The chemical problem at this site on a bacterial endonuclease was one of mixed character. Exposed tryptophan, tyrosine and leucine side chains lay among lysines, an arginine and polar loops, so a binder had to cover nonpolar surface while accommodating the charges and hydrogen-bonding groups beside it.

The target sequence was: MYYVYILRSGSNNKYYIGYTSDLNQRIKSHNSGRNKSTKVGIPWKVVHNEQFEDKKSAWLREKQIKDYKGGEAFKKLINGGVA

The starting design, a helical minibinder of 94 residues, was: HEEEEEEREKVEEFLEDLISFQEDVIEFLQDVRRNGENDEELREFIREIRREYDRNRRRYREFRRRYDLPELFDELEEYLEESAELFDEYFNNQ

Modelled complex:
């Protein structure tokens, strides 16, 4: 199983979009301070995730979400898909 | 005045995006290695990822010369080097 996830920083309100095969381990890693690019944003909270059986599909989905550039499609995902 | 601060923020966001991309490359290729995957569609998919990696490596070199953001550059360099090793391992062992 593969996951595409979105984190929101509690300290600077930035978002992080990522891909992983182990969501719990990946979130713990970001919050441990081992990733310099996300260290300043600790604590990170998951605000959205999607599960895939195929790694290529997950990769393409993450790229699609990054291409939203924080626009309306992105906001819809992090607000729980409110229509 | 305000443009200089906005340019710096854009550079930092760009470097963070590159770092995120390189983390994704590492995760993807490590999973491929763990599963022993080697089919033609996957191989072509990885070639496209490598093309983007090559472009990102060139952009990294340009930005490192112009900006003083050592923590982001050090992390990005680590990931670029690890990605290169994983690409070499995948293509040279196949």
């Amino acid at each position: 199983m593969y996951y595409v996830y979105i984190l929101r920083s509690g300290s600077n309100n930035k978002y992080y979009i990522g891909y992983t095969s182990d969501l719990n381990q990946r979130i713990k890693s970001h919050n441990s301070g081992r990733n310099k690019s996300t260290k300043v944003g600790i604590p990170w909270k998951v605000v959205h995730n999607e599960q895939f059986e195929d790694k290529k599909s997950a990769w393409l989905r993450e790229k699609q979400i990054k291409d939203y550039k924080g626009g309306e499609a992105f906001k819809k995902l992090i607000n729980g898909g409110v229509a | 005045h305000e443009e200089e601060e906005e340019e710096r923020e854009k550079v930092e966001e760009f470097l963070e995006d590159l770092i995120s991309f390189q983390e994704d490359v590492i995760e993807f290729l490590q999973d491929v290695r763990r599963n022993g995957e080697n089919d033609e569609e996957l191989r072509e998919f990885i070639r496209e990822i490598r093309r983007e990696y090559d472009r990102n490596r060139r952009r990294y070199r340009e930005f490192r010369r112009r900006y003083d953001l050592p923590e982001l550059f050090d992390e990005l360099e680590e990931y670029l080097e690890e990605s290169a090793e994983l690409f070499d391992e995948y293509f040279n062992n196949q």

All structures and binding effects described here were computed, not measured, and could be mistaken. Each step made substitutions in the best binder so far, called the incumbent. Residues belong to the binder unless assigned to the target.

## Step 1: Positions 27, 52, 75 and 78

The first variant had lysine in place of Glu27 and Glu78, leucine in place of Glu52, and aspartate in place of Glu75. Glu27 had lain against target Tyr19 and hydrogen-bonded to target Thr20 and Ser21, while Glu75 had bonded to the backbone of target Lys36 and Ser37. Glu52 had grazed target Lys63, and Glu78 had no lasting partner.

The variant was predicted to bind far more weakly than the incumbent, and no reliable complex emerged. Disrupted hydrogen bonds were a plausible cause, although no single substitution could be blamed.

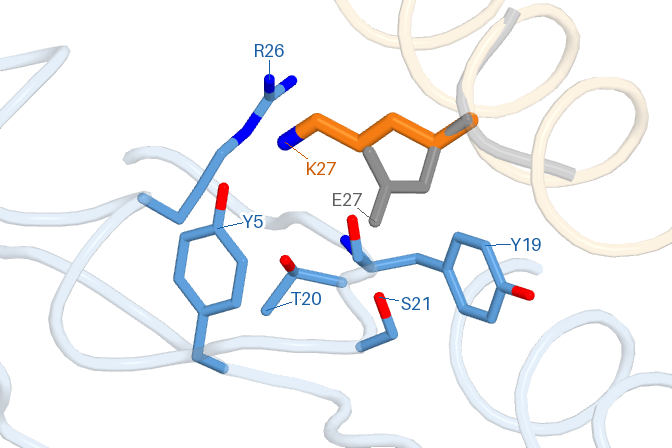
Lysine in place of Glu27, laid onto the earlier pose near target Tyr19, Thr20, Ser21 and Arg26, with the old side chain gray, the new one orange and target residues blue. These views use one predicted model apiece and draw its polar contacts as dashes; only those that persist from model to model count as bonds in the text.

## Step 2: Position 5

Arginine was tried in place of Glu5, which had no regular contact with the target in helix 1. Were it adopted, the target would be expected to be held about equally tightly. The arginine found no partner either, probably explaining why charge reversal mattered so little. The incumbent stayed.

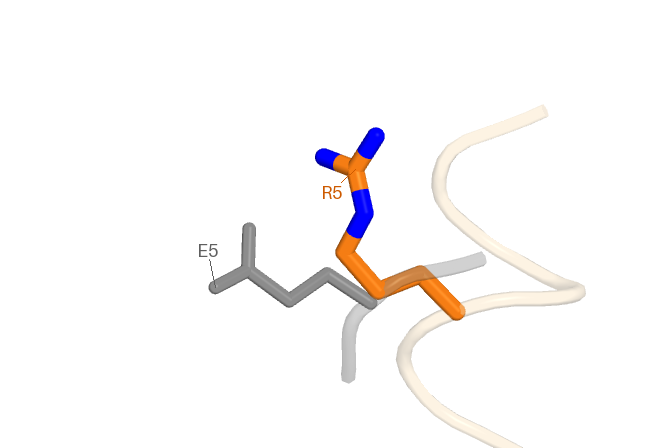
Arginine in place of Glu5, with the old binder laid onto the new pose and no target residue near enough to draw.

## Step 3: Positions 25 and 28

Helix 1 received methionine in place of Val25 and tyrosine in place of Phe28. Val25 had brushed target Trp59, whereas Phe28 had nestled among target Tyr19, Lys55, Lys56 and Trp59.

The pair was predicted to be strongly unfavorable for binding. Met25 reached target Trp59, but Asp24 lost its packing there, and both Tyr28 and Leu42 lacked the former contacts with target Lys56. The added hydroxyl or the longer methionine may have disturbed a close fit.

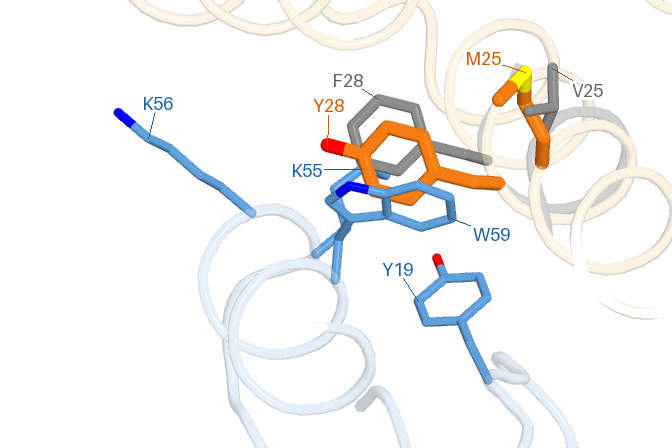
Tyrosine in place of Phe28 and methionine in place of Val25, beside target Tyr19, Lys55, Lys56 and Trp59.

## Step 4: Position 31

Leucine was introduced in place of Asp31, a helix 1 residue that had hydrogen-bonded to target Tyr2 and formed a salt bridge with target Lys55. The computation gave much weaker binding, with no dependable placement on the target. Leucine is branched like aspartate but has neither charge nor hydrogen-bond acceptors, so this lone substitution suggested that the carboxylate was essential.

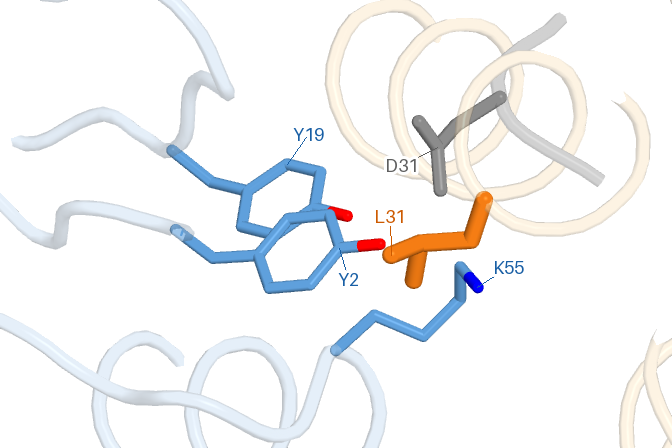
Leucine in place of Asp31, laid onto the earlier pose beside target Tyr2, Tyr19 and Lys55.

## Step 5: Positions 23, 25, 53 and 79

This step combined methionine in place of Glu23, alanine in place of Val25, histidine in place of Tyr53 and phenylalanine in place of Tyr79. Glu23 had paired with target Arg26 and hydrogen-bonded to target Tyr16 and Asn35. Tyr79 had also bonded to that asparagine, Val25 had skimmed target Trp59, and Tyr53 lay off the interface.

In silico, the variant looked like an upgrade, and it became the incumbent. Met23 rested against target Arg26, which now formed a salt bridge with Glu27. Ala25 and Phe79 made only glancing contacts, and His53 none. Asp24 gained packing on target Tyr19, and Glu75 on target Asn35. Better packing may have outweighed the lost hydrogen bonds, but the credit belonged to the set.

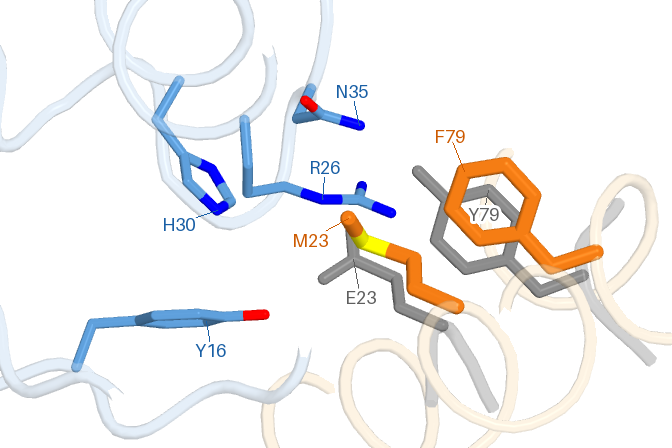
Methionine in place of Glu23 and phenylalanine in place of Tyr79, near target Tyr16, Arg26, His30 and Asn35.

## Step 6: Positions 27, 34, 49 and 75

The substitutions were aspartate in place of Glu27, lysine in place of Arg34, arginine in place of Ile49 and methionine in place of Glu75. The glutamates had held their respective hydrogen-bond networks, Arg34 had grazed target Ser21, and Ile49 had leaned on target Trp59.

Binding was expected to fall far below the incumbent's, and the complex could not be modelled with confidence. Aspartate may have been too short to reach the partners of Glu27, though losing the Glu75 carboxylate or adding charge at position 49 could also have been responsible.

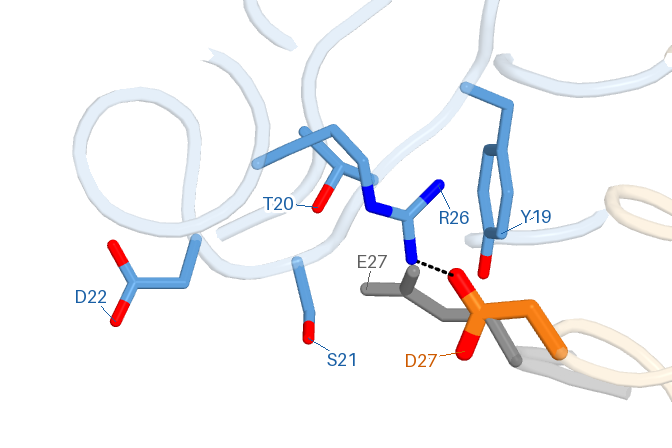
Aspartate in place of Glu27, near target Tyr19, Thr20, Ser21 and Arg26.

## Step 7: Position 27

Leucine alone was tested in place of Glu27, which had engaged target Tyr19, Thr20, Ser21 and Arg26. With it, the target was predicted to be held far more weakly, in no well-defined arrangement. A hydrocarbon could offer packing but no hydrogen bonds or salt bridge, so those polar interactions were probably central to locating helix 1.

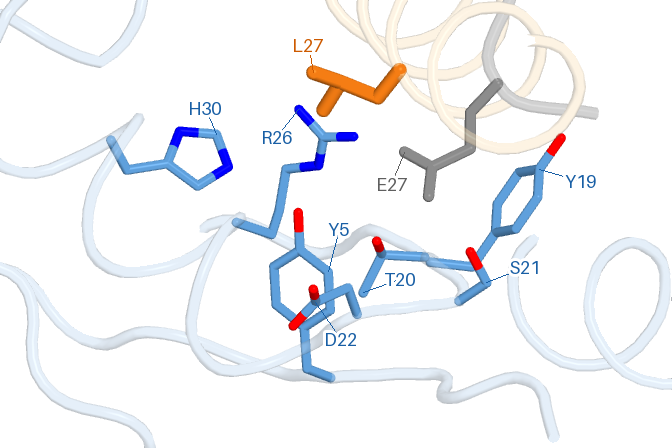
Leucine in place of Glu27, near target Tyr19, Thr20, Ser21 and Arg26.

## Step 8: Positions 27, 72, 74 and 75

Phenylalanine was put in place of Glu27 and Glu75, and valine in place of Leu72 and Asp74. Glu27 had bonded to target Thr20, Ser21 and Arg26. The other three, in helix 3, had met the target loop from Asn35 to Ser37, Asp74 only lightly.

The set was modelled as highly unfavorable for binding and yielded no trustworthy complex. Removing the carboxylate at position 27 might have sufficed, given step 7, so little could be concluded about helix 3.

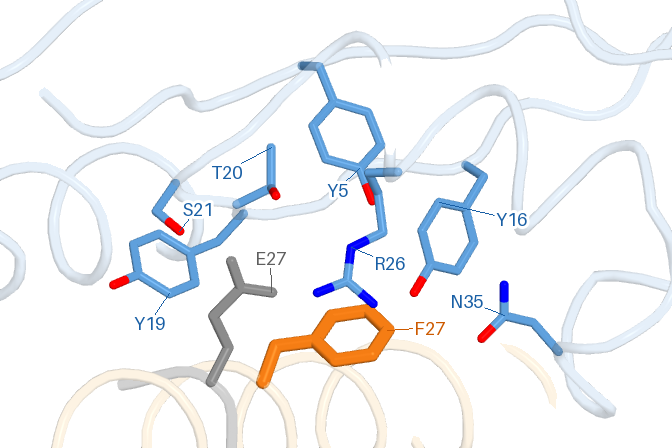
Phenylalanine in place of Glu27, near target Tyr19, Thr20, Ser21 and Arg26.

## Step 9: Positions 23 and 28

Glutamate returned in place of Met23, which had rested on target Arg26. It came with methionine in place of Phe28, the ring between target Tyr19, Lys55, Lys56 and Trp59.

Much weaker binding was computed. Glu23 hydrogen-bonded to target Tyr16, Lys36 and Ser37, while Leu72 and Glu75 lost packing on the target loop. As in step 3, positions 28 and 42 both lost target Lys56. This recurrence suggested that phenylalanine fitted best, although it was never replaced alone.

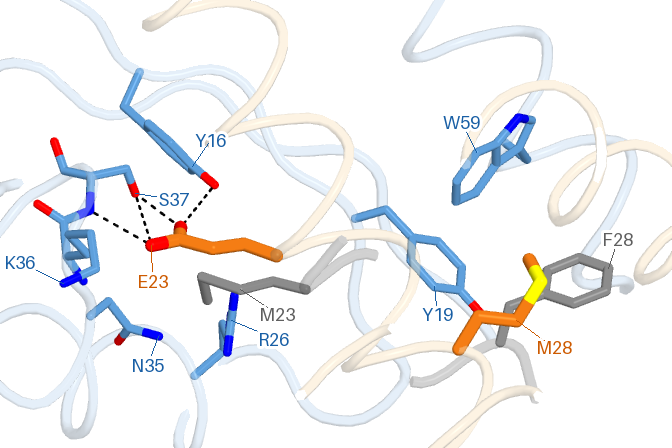
Glutamate in place of Met23 and methionine in place of Phe28, with target Tyr16, Tyr19, Arg26, Ser37 and Trp59.

## Step 10: Positions 25 and 75

The variant carried phenylalanine in place of Ala25, at the edge of target Trp59, and threonine in place of Glu75, which had hydrogen-bonded to target Lys36 and Ser37.

On computation it appeared to be a downgrade. Phe25 packed against target Trp59, and Glu52 gained a salt bridge to target Lys63, but Thr75 only brushed the loop. Threonine was probably too short to keep the hydrogen bonds, although the bulkier residue 25 may have contributed.

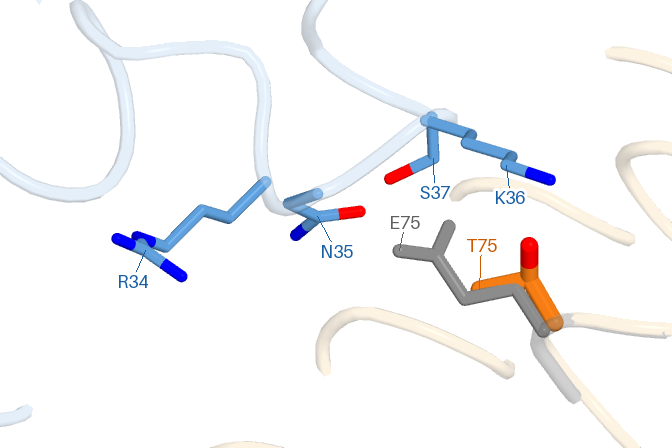
Threonine in place of Glu75, beside target Arg34, Asn35, Lys36 and Ser37.

## Step 11: Position 1

Serine was placed at the amino terminus in place of His1, which had no persistent target contact. The variant was predicted to bind more strongly than the incumbent and succeeded it. Ser1 also stayed clear of the target, so contacts did not explain the gain.

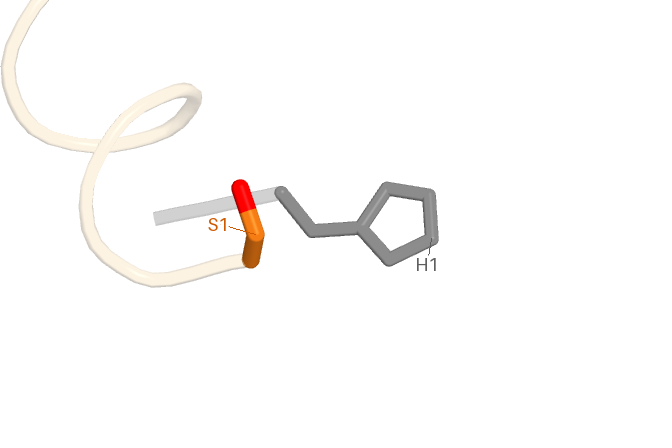
Serine in place of His1, with no target residue near enough to draw.

## Step 12: Positions 16 and 63

This step brought isoleucine in place of Glu16, which had just reached target Ser37, and leucine in place of Phe63, off the interface in helix 2.

With both, the target was expected to be held more tightly, and the variant became the incumbent. Ile16 packed against target Ser37, as Ile19 and Leu72 already did, while Leu63 remained out of contact. Fuller nonpolar cover of the loop may have helped, but the two effects were not separated.

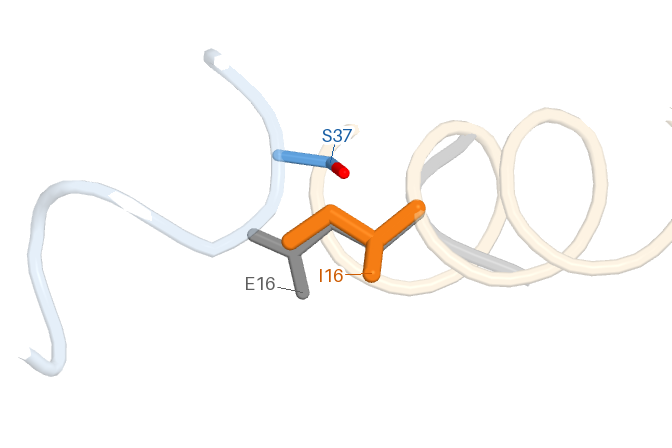
Isoleucine in place of Glu16, beside target Ser37.

## Step 13: Positions 54 and 77

Arginine was tried in place of Asp54 in helix 2, with leucine in place of Glu77 in helix 3. Neither original residue had a steady target partner.

The pair was predicted to be very unfavorable for binding, leaving the binder's placement uncertain. Interface contacts offered no explanation. Losing two acidic groups might have affected the fold or weakened attraction to the lysine-rich site.

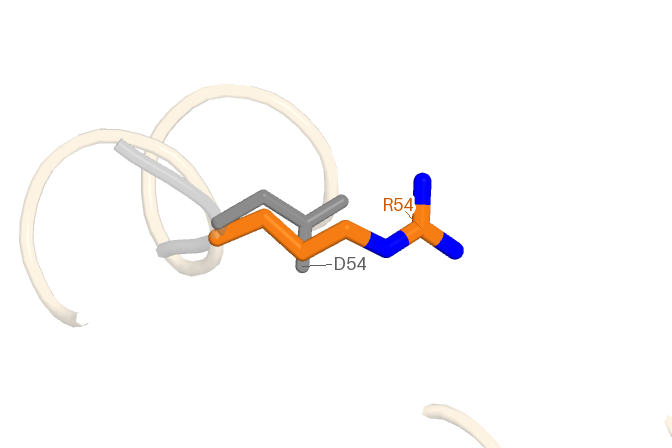
Arginine in place of Asp54, laid onto the earlier pose, with no target residue near enough to draw.

## Step 14: Positions 20, 35, 45 and 72

The variant had arginine in place of Ser20, glutamine in place of Asn35, tyrosine in place of Phe45 and histidine in place of Leu72. Ser20 had hydrogen-bonded to target Tyr16 and Lys66, and the binder's Asn35 had grazed target Tyr2 and Lys55. Phe45 had covered target Lys56, Trp59 and Leu60, and Leu72 had touched target Ser37.

The calculation indicated far weaker binding and no convincing complex. A large cation beside target Lys66 was one possible cause, and added polarity at positions 45 and 72 another.

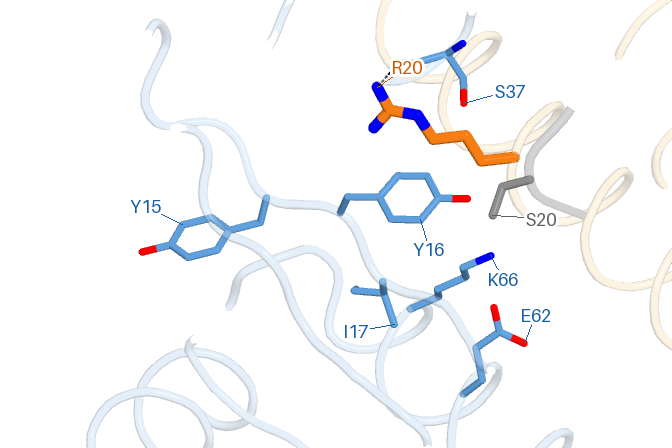
Arginine in place of Ser20, near target Tyr16, Ile17, Glu62 and Lys66.

## Step 15: Positions 33 and 85

Isoleucine in place of Arg33 accompanied alanine in place of Glu85, both at helical positions without lasting target contact. In silico, the exchange seemed to make little difference, and the incumbent was retained. Neither new side chain engaged the target, which presumably accounted for the tolerance.

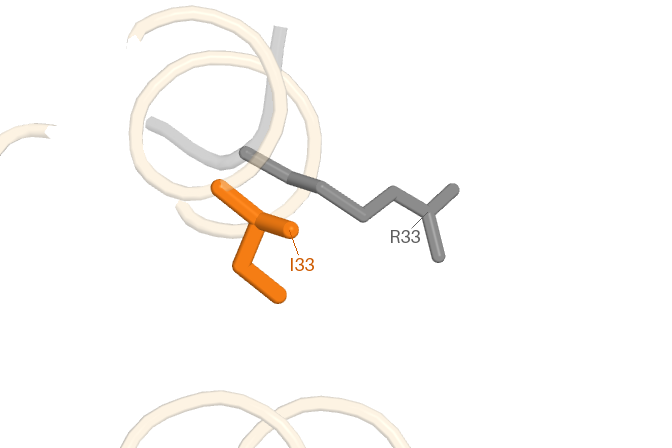
Isoleucine in place of Arg33, with no target residue near enough to draw.

## Step 16: Positions 24, 27, 28 and 49

The substitutions were proline in place of Asp24, asparagine in place of Glu27, histidine in place of Phe28 and valine in place of Ile49. Asp24 had paired with target Lys66 despite lying near target Glu62, and Glu27 had bonded to target Thr20, Ser21 and Arg26. Asp24, Phe28 and Ile49 had all touched target Trp59.

The variant was expected to bind much more weakly than the incumbent, and no credible complex was found. Proline probably distorted helix 1, but the loss of either carboxylate or of nonpolar packing was also a candidate.

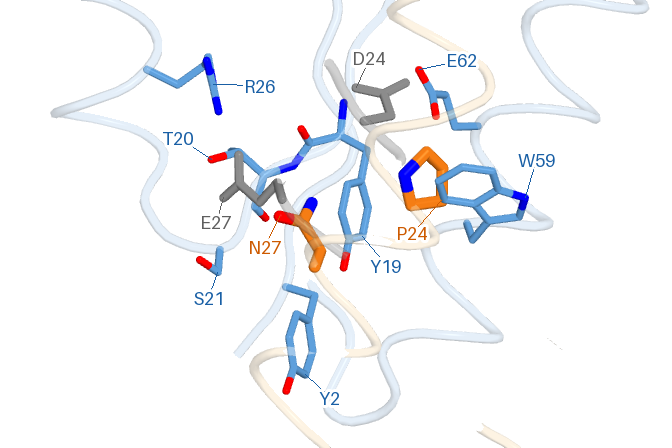
Asparagine in place of Glu27 and proline in place of Asp24, laid onto the earlier pose near target Tyr19, Thr20, Ser21, Arg26 and Trp59.

## Step 17: Position 32

Serine was tested in place of Val32, which had packed against target Lys55 from helix 1. Had it been adopted, the predicted hold on the target would have been about the same. Ser32 hydrogen-bonded to that lysine while Asp31 lost its packing there, so gain and loss perhaps cancelled. The incumbent stayed.

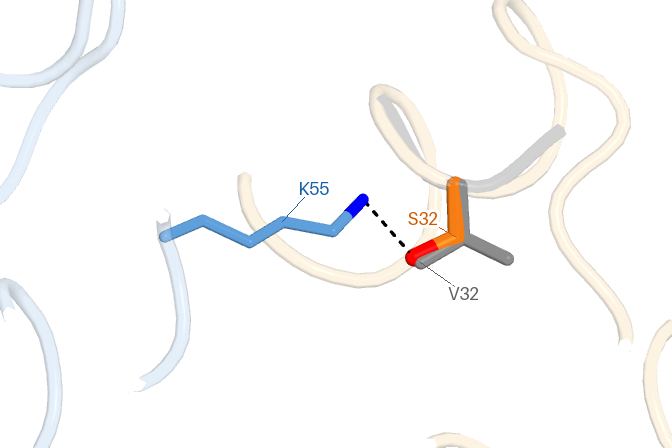
Serine in place of Val32, beside target Lys55.

## The resulting design

The best design came from step 12 and was predicted to bind far better than the start, with a confidently modelled interface. It carried Ser1, Ile16, Met23, Ala25, His53, Leu63 and Phe79.

Its sequence was: SEEEEEEREKVEEFLIDLISFQMDAIEFLQDVRRNGENDEELREFIREIRREHDRNRRRYRELRRRYDLPELFDELEEFLEESAELFDEYFNNQ

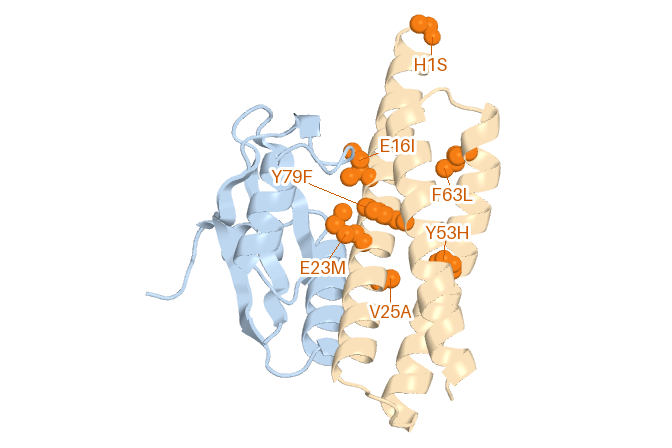
The final complex, with the target pale blue, the binder pale orange and side chains differing from the start as orange spheres.

The predictions favored precisely placed carboxylates around a nonpolar center. The clearest requirements, each tested alone, were Glu27 facing target Thr20, Ser21 and Arg26, and Asp31 facing target Tyr2 and Lys55. Combined substitutions gave less direct support for a long acidic side chain at position 75, a small polar one at 20, and phenylalanine at 28, which joined Phe21, Phe45 and Ile49 around target Trp59. Nonpolar Ile16 and Met23 and a small residue at 25 belonged to improved combinations, while position 32 accepted valine or serine.

The predictions argued against hydrocarbons at positions 27 and 31 and, more tentatively, against shortening Glu27 or Glu75, altering Phe28, or putting proline in helix 1. Positions away from the target were often tolerant, but changing Asp54 and Glu77 together indicated that even these could matter.